# Mutating a minibinder against a Rhodobacterales HPt domain-containing protein

Target, the HPt domain-containing protein: MIDWTRVADLHDEIGEAGFNEVVEVFVQEMDSIVAQLRDAPEPHQLEMTLHALRGGLLNLGFTHVSALCQQGEALAAKGHPDQVDTRSIVQGYDAACQIFLSEVAQRLGHKASAG

Starting binder, 74 residues: DEEEEEEEELAEEIAKAAIEFAQDFLELINSHPDADEDDVRLAFRMMLSSFRLYLLILRAKFRRKKEKEKEKEQ

Folding the sequences together gives this model.
């Protein structure tokens, strides 16, 4: 689930243009990190990858996927990187990103376009 | 000078965020004593990507604050 209160607060704090720039950069940077998980990541790099992804996802309130990353990071840290469900993390990110992009205008009420 | 003080506030926030980033990165690397140079470089690049996003947000907040102040002065 996405923390839409966080998203709305950010939009109000930085304005429409700034928010659109942040969203563009967010997708670009998170897609780059997630690509490391799609391409059969080396098990010993998994903790570091999930740590970075978790941190980045919190910038836009991707709290559910961030929690999945934290759980995977903990497993890898305990010596169980092969037990990390990277497929669920990737699918969760793709779903969350799709939901975010399709719903953000509705959730913000299009304050800049409202008459 | 109000504008100079606001620029100092942004610089202070950036410095605080950079210190927190460095501490988080060092803690991660210290927990992996067998990490090689390529592992460290990869971790830094990925964490830097997330940190760059945070810095973008900070600068956008500062820019918006300045815009609102100019509107009030008119």
């Amino acid at each position: 689930m996405i923390d839409w209160t966080r998203v709305a607060d950010l939009h109000d704090e930085i304005g429409e243009a700034g928010f659109n720039e942040v969203v563009e950069v967010f997708v670009q940077e998170m897609d780059s990190i997630v690509a490391q998980l799609r391409d059969a990541p080396e098990p010993h790099q998994l903790e570091m990858t999930l740590h970075a992804l978790r941190g980045g996802l919190l910038n836009l309130g991707f709290t559910h996927v961030s929690a999945l990353c934290q759980q995977g990071e903990a497993l890898a840290a305990k010596g169980h990187p092969d037990q990390v469900d990277t497929r669920s993390i990737v699918q969760g990110y793709d779903a969350a990103c799709q939901i975010f992009l399709s719903e953000v205008a509705q959730r913000l009420g299009h304050k800049a376009s409202a008459g | 000078d109000e504008e100079e003080e606001e620029e100092e506030e942004l610089a202070e926030e950036i410095a605080k965020a950079a210190i927190e980033f460095a501490q988080d990165f060092l803690e991660l690397i210290n927990s992996h004593p067998d990490a090689d140079e390529d592992d460290v470089r990869l971790a830094f690049r990925m964490m830097l990507s997330s940190f760059r996003l945070y810095l973008l947000i900070l600068r956008a907040k500062f820019r918006r604050k300045k815009e609102k102040e100019k509107e009030k002065e008119q």

The site was almost entirely helical. The binder's second helix ran from target His44 and Gln45, past Val25, Phe26 and Gly56, to Glu13 and Ile14. Its first helix and the following loop met target Glu47, Met48 and His51.

Nothing was measured in a lab: all structures were modelled, and each effect was judged from the predicted interface. Each round was compared with the parent sequence, the best design up to then, and only improvements were carried forward.

## Target His51 and the middle of the site

Round 1 changed binder Asp24 to Trp and Leu53 to Lys, which was predicted to destabilize the complex. Trp24 kept the hydrogen bond to target His51. Lys53 traded target Val25 and Asn59 for Glu29 while retaining Phe26. A charge may suit this largely nonpolar patch poorly, though the bulky tryptophan could also have contributed.

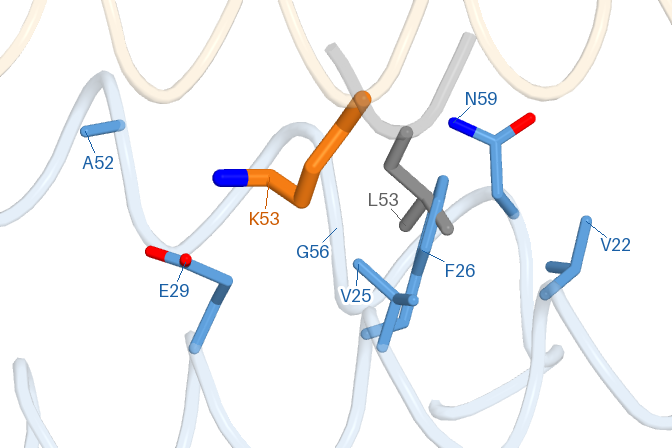
Leu53 to Lys near target Val25, Phe26 and Glu29, with the old side chain gray, the new one orange and target residues blue. In every panel, a dashed line is a polar contact in that particular model; only those that persist from model to model count as bonds in the text.

With His32 to Phe and Ser50 to Val, the round 2 binder was predicted to bind more tightly and became the parent sequence. Phe32 gave up a hydrogen bond to target Glu47 but still lay against it and Met48. Val50 replaced hydrogen bonds to the backbone of target Ala52 and Gly56 with a nonpolar contact at Gly56. Burying more hydrophobic surface may have outweighed the lost bonds.

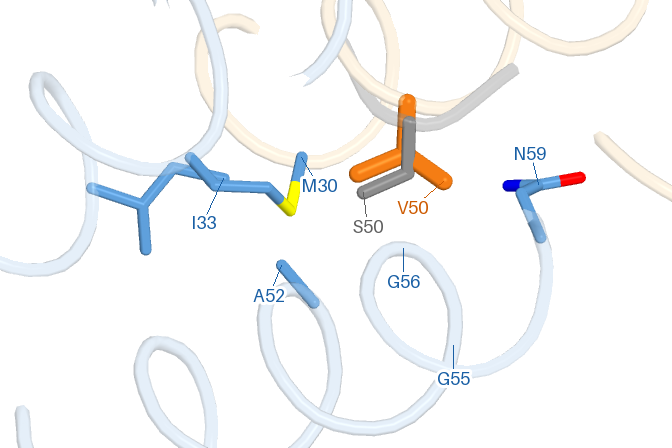
Ser50 to Val beside target Ala52, Gly55 and Gly56.

In round 3, Leu28 to Met and Phe32 to Lys were predicted to destabilize the complex severely. Met28 kept target Met48 and His51 and added Glu47. Lys32 formed a salt bridge with Glu47 but left Met48, while binder Leu53 lost target Val25. An exposed ion pair was perhaps a poor substitute for covering methionine.

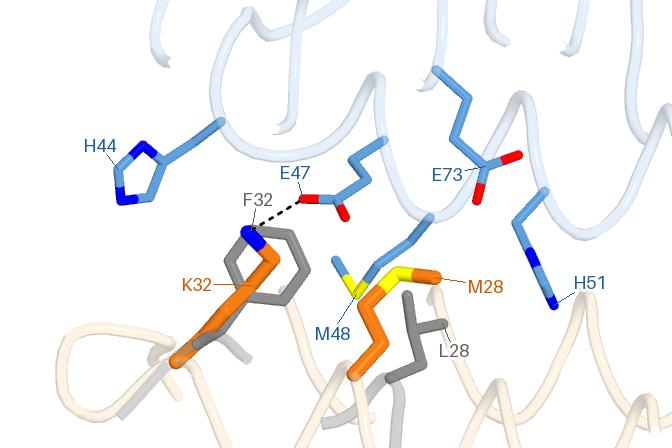
Leu28 to Met and Phe32 to Lys near target Glu47, Met48 and His51.

## The ends of the site

Round 4 combined Asp39 to Glu with Arg64 to Tyr and was predicted to stabilize the complex, so both entered the parent sequence. The longer Glu39 kept the hydrogen bond to target His44, dropped the one to Gln45 and reached Met48. Tyr64 extended arginine's contacts with target Glu13 and Ile14 to Gly15, and binder Phe32 gained target His44. Fuller coverage of either end could explain the gain.

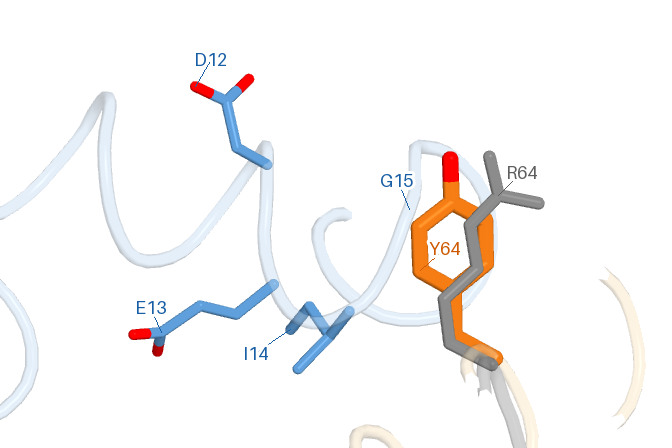
Arg64 to Tyr beside target Glu13, Ile14 and Gly15.

Predicted binding was essentially unchanged by Leu42 to Asn and Ala43 to Leu in round 5. Asn42 hydrogen-bonded to target Gln36 and Gln45, where leucine had simply rested, a reasonable exchange among amides. Leu43 touched target Met48 as alanine had, but binder Leu28 lost that contact.

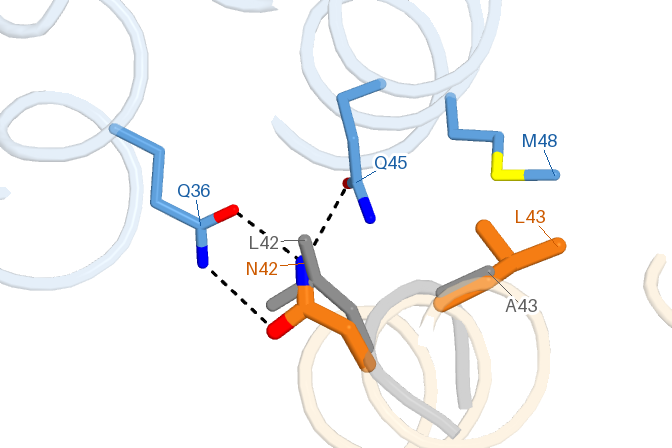
Leu42 to Asn and Ala43 to Leu with target Gln36, Gln45 and Met48.

Round 6 paired Phe25 to Lys with Leu42 to Asn, and the variant was predicted to bind far more weakly. Asn42 again bonded to both target glutamines and had been tolerated in round 5, so suspicion fell on Lys25. Neither residue at binder position 25 touched the target steadily. The phenylalanine may instead have supported the binder's own fold.

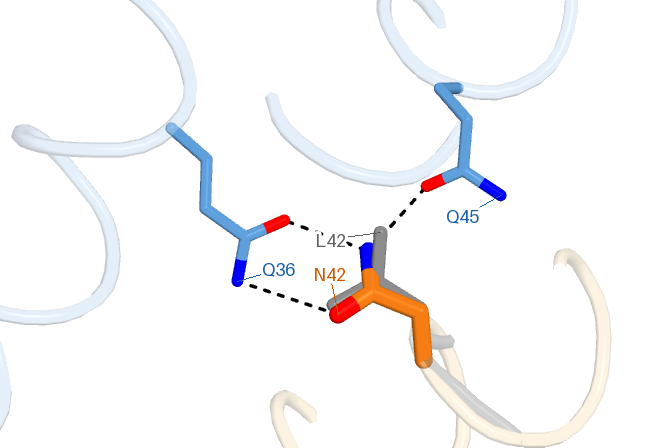
Leu42 to Asn next to target Gln36 and Gln45.

## Target Ile33, Thr49 and Phe26

Ala43 to Leu and Met46 to Gln, in round 7, were predicted to destabilize the complex. Methionine had spanned target Ile33, Met48 and Thr49, whereas Gln46 held only Thr49, with a new hydrogen bond. Leu43 again coincided with binder Leu28 leaving target Met48. Together they probably left nonpolar surface less well covered.

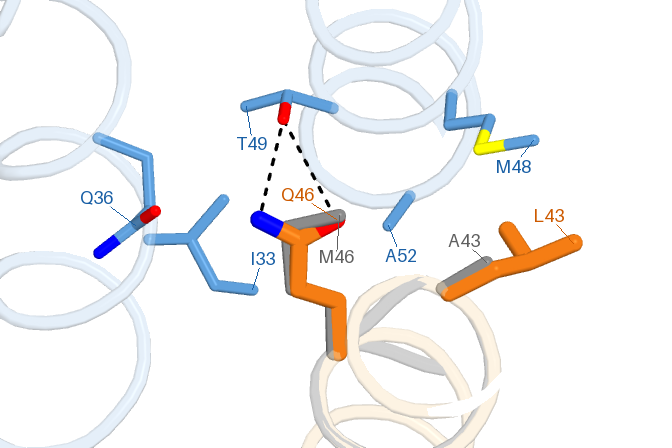
Met46 to Gln and Ala43 to Leu near target Ile33, Met48 and Thr49.

Much weaker binding was predicted in round 8, for Leu53 to Asn with Ala60 to Ser. The variant could not be placed reliably on the target, so its contacts were unknown. Leu53 had covered target Val25, Phe26 and Asn59, and Ala60 had met Ile14. Making both polar plausibly removed hydrophobic anchoring.

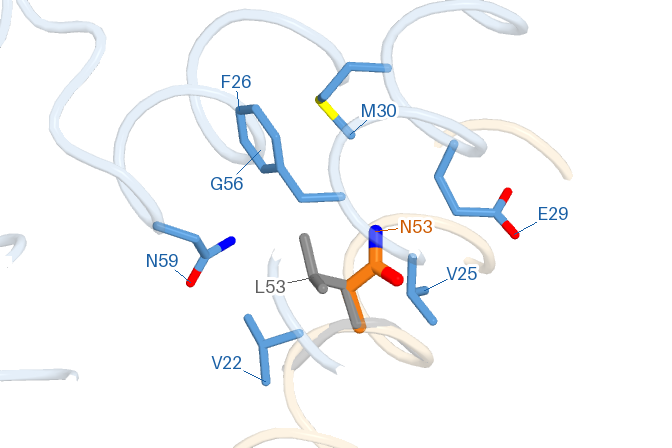
Leu53 to Asn, overlaid on the parent's pose, near target Val25, Phe26 and Asn59.

Round 9 brought Met46 to Gln and Ala60 to Gln, with little predicted effect on stability. This time Gln46 retained target Ile33 while bonding to Thr49. Gln60 kept target Ile14, reached Gly18 and hydrogen-bonded to Glu21. Both positions could evidently take a polar residue, although a gain at one may have hidden a loss at the other.

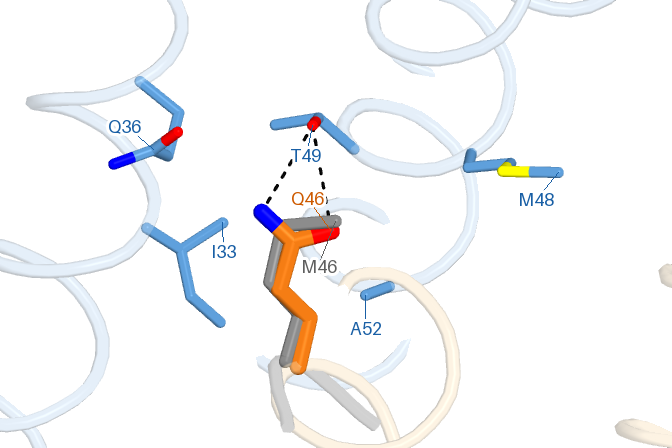
Met46 to Gln among target Ile33, Met48 and Thr49.

The round 10 variant, carrying Asp34 to Arg and Met46 to Val, was predicted to bind more weakly. Binder position 34 only grazed target His44 either way. Val46 touched target Ile33 and Ala52 but lost Met48 and Thr49, suggesting that it was too short to replace methionine.

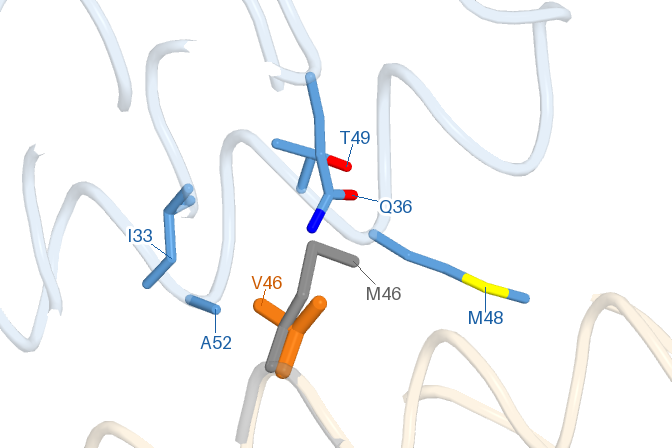
Met46 to Val near target Ile33, Thr49 and Ala52.

Arg52 to Val and Leu53 to Val left predicted stability about the same in round 11. The salt bridge from Arg52 to target Glu29 disappeared, but Val53 kept all of leucine's partners and added Glu29. Binder Arg59 also paired with target Glu21, and binder Ile57 reached target Leu10, possibly compensating.

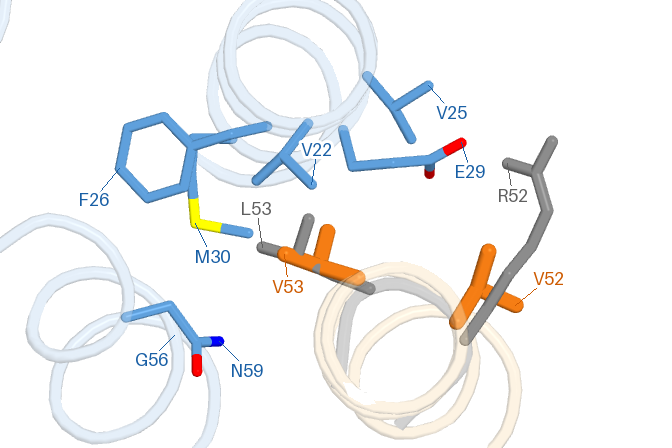
Leu53 to Val and Arg52 to Val near target Val25, Phe26 and Glu29.

## Target His44 and Met48

In round 12, Leu28 to Ile and Ala35 to Arg were predicted to destabilize the complex. Ile28 kept target Met48 and His51. Arg35 bonded to the backbone of target His44 and lay against Met48, both of which alanine had only brushed. However, binder Phe32 lost His44 and binder Glu39 lost Met48, so arginine may have crowded its neighbours.

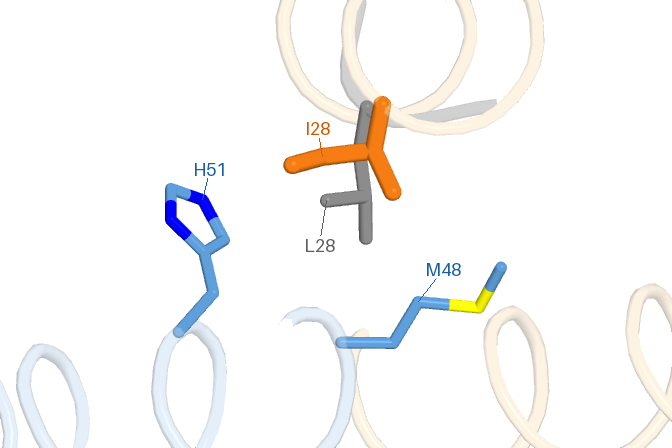
Leu28 to Ile against target Met48 and His51.

Round 13 introduced Glu39 to Ile and Ile57 to Val, giving weaker predicted binding. Ile39 touched target His44, Gln45 and Met48 but could not hydrogen-bond to His44. The smaller Val57 kept target Val22 and lost Asn59. Either loss could have mattered.

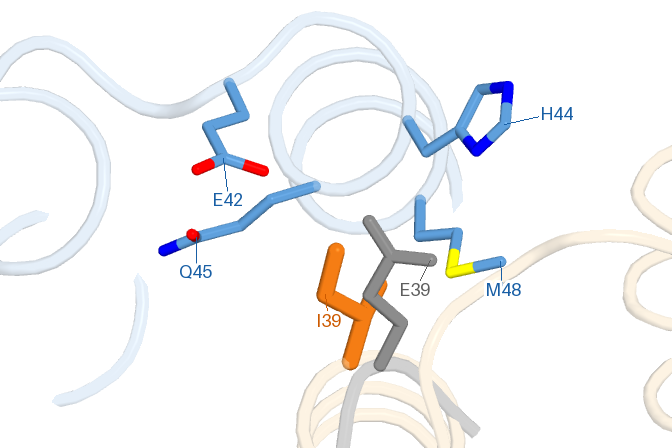
Glu39 to Ile beside target His44, Gln45 and Met48.

## Target Ile14, Val22 and Asn59

A less stable complex was predicted for Asp24 to Ser with Ile57 to Thr in round 14. Ser24 lost the hydrogen bond to target His51, probably for lack of reach. Where isoleucine had sat against target Val22 and Asn59, the smaller, more polar Thr57 only skimmed Leu10, Ile14 and Val22.

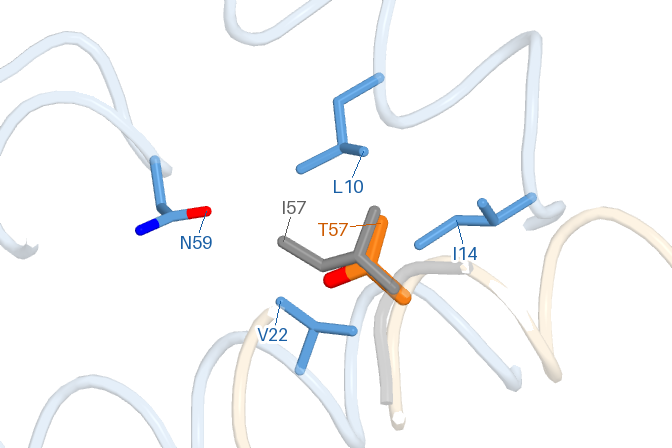
Ile57 to Thr near target Leu10, Ile14, Val22 and Asn59.

Round 15 changed Ile57 to Leu and Lys61 to Met, and this binder was predicted to bind more weakly. Leu57 preserved isoleucine's contacts and added target Leu10. Met61 stayed against target Glu13 and Ile14 but could not form lysine's salt bridge to Glu13. That was the visible loss, though leucine's different shape may have counted too.

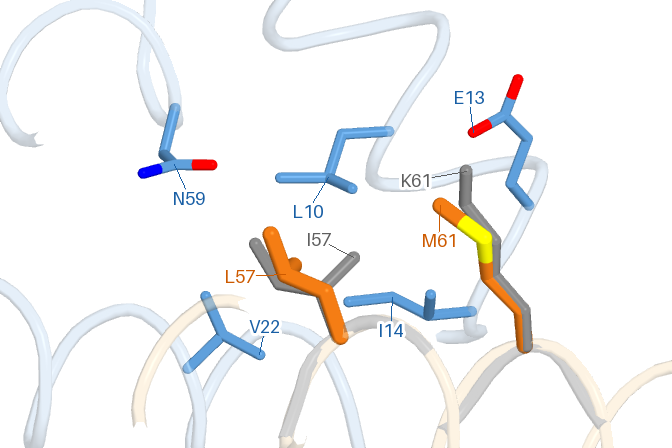
Ile57 to Leu and Lys61 to Met near target Leu10, Glu13 and Ile14.

For Leu53 to Val and Leu56 to Ala, round 16 predicted no real change in binding. Val53 made the same contacts as in round 11. Ala56 kept target Val25 but lost Glu21 and Val22, while binder Ser49 gained target Ile33 and binder Ile57 gained target Leu10. Bulk at position 56 seemed dispensable in this combination.

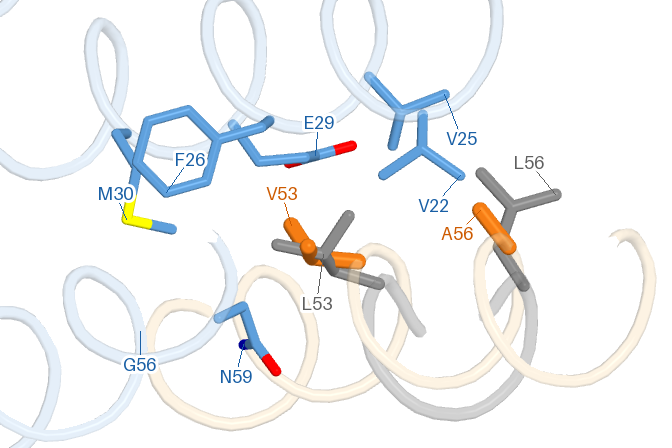
Leu53 to Val and Leu56 to Ala near target Val22, Val25 and Phe26.

Leu28 to Phe and Val50 to Phe were predicted to destabilize the complex greatly in round 17. Phe28 retained target Met48 and His51, and Phe50 extended from target Gly56 to Asn59, but binder Asp24 lost its bond to His51. Glycine lets a helix approach closely, and a large ring there may have wedged the partners apart, though Phe28 could also have strained the fit.

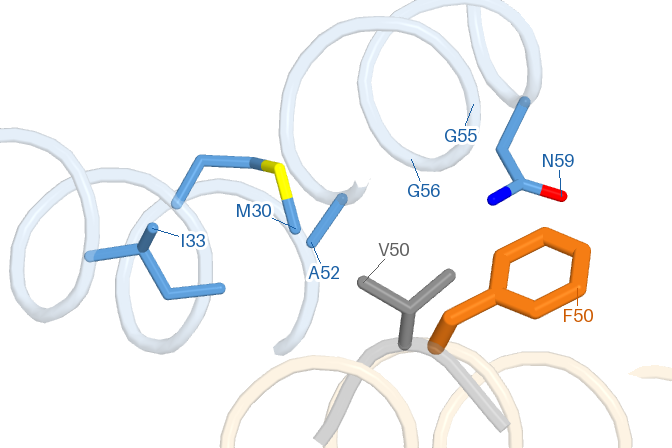
Val50 to Phe over target Gly55, Gly56 and Asn59.

Round 18, with Leu56 to Asp and Tyr64 to Val, was predicted to bind more weakly. Asp56 kept only a faint contact with target Val25 and, unlike the earlier alanine, brought negative charge near Glu21, which may have repelled it. Val64 held target Ile14 but lost Glu13 and Gly15.

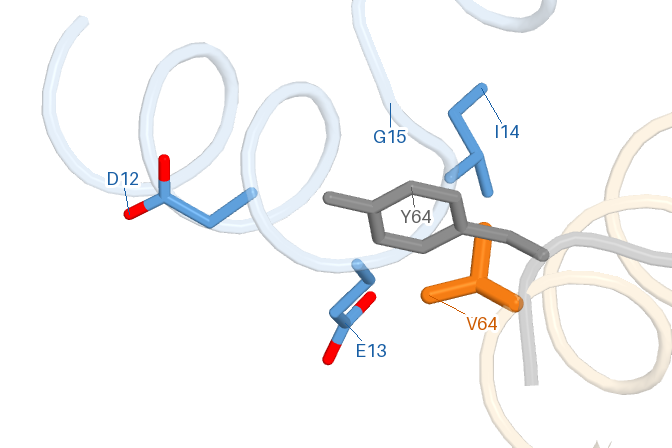
Tyr64 to Val beside target Glu13, Ile14 and Gly15.

## The interface as a whole

The best design came from round 4 and carried His32 to Phe, Asp39 to Glu, Ser50 to Val and Arg64 to Tyr. It was predicted to bind more tightly than the starting binder, with a confidently modelled interface.

Final binder: DEEEEEEEELAEEIAKAAIEFAQDFLELINSFPDADEDEVRLAFRMMLSVFRLYLLILRAKFRYKKEKEKEKEQ

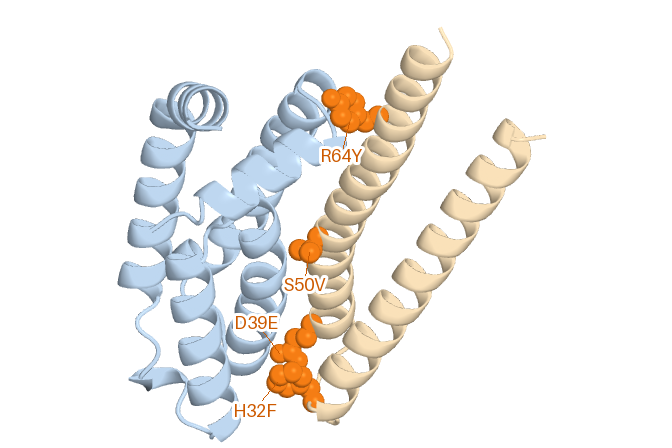
The final complex, target pale blue and binder pale orange, with side chains that differ from the start as orange spheres.

Because mutations came in pairs, preferences at single positions remained inferences. In the middle of the site, the predictions favored compact hydrophobic binder residues: Val50 over target Gly56, Leu or Val at 53 over Val25 and Phe26, and Ile57 against Val22. Around target Met48 they favored binder Leu28, Phe32 and a long side chain at 46, and at the opposite end Tyr64 across target Glu13 to Gly15. The favored polar links ran from binder Asp24 to target His51, Glu39 to His44 and Lys61 to Glu13. Binder positions 42, 52 and 60 appeared more forgiving.

The predictions argued against lysine at binder positions 25 and 32, polar residues at 53, a large ring at 50, aspartate at 56, and shortening 57 or 64.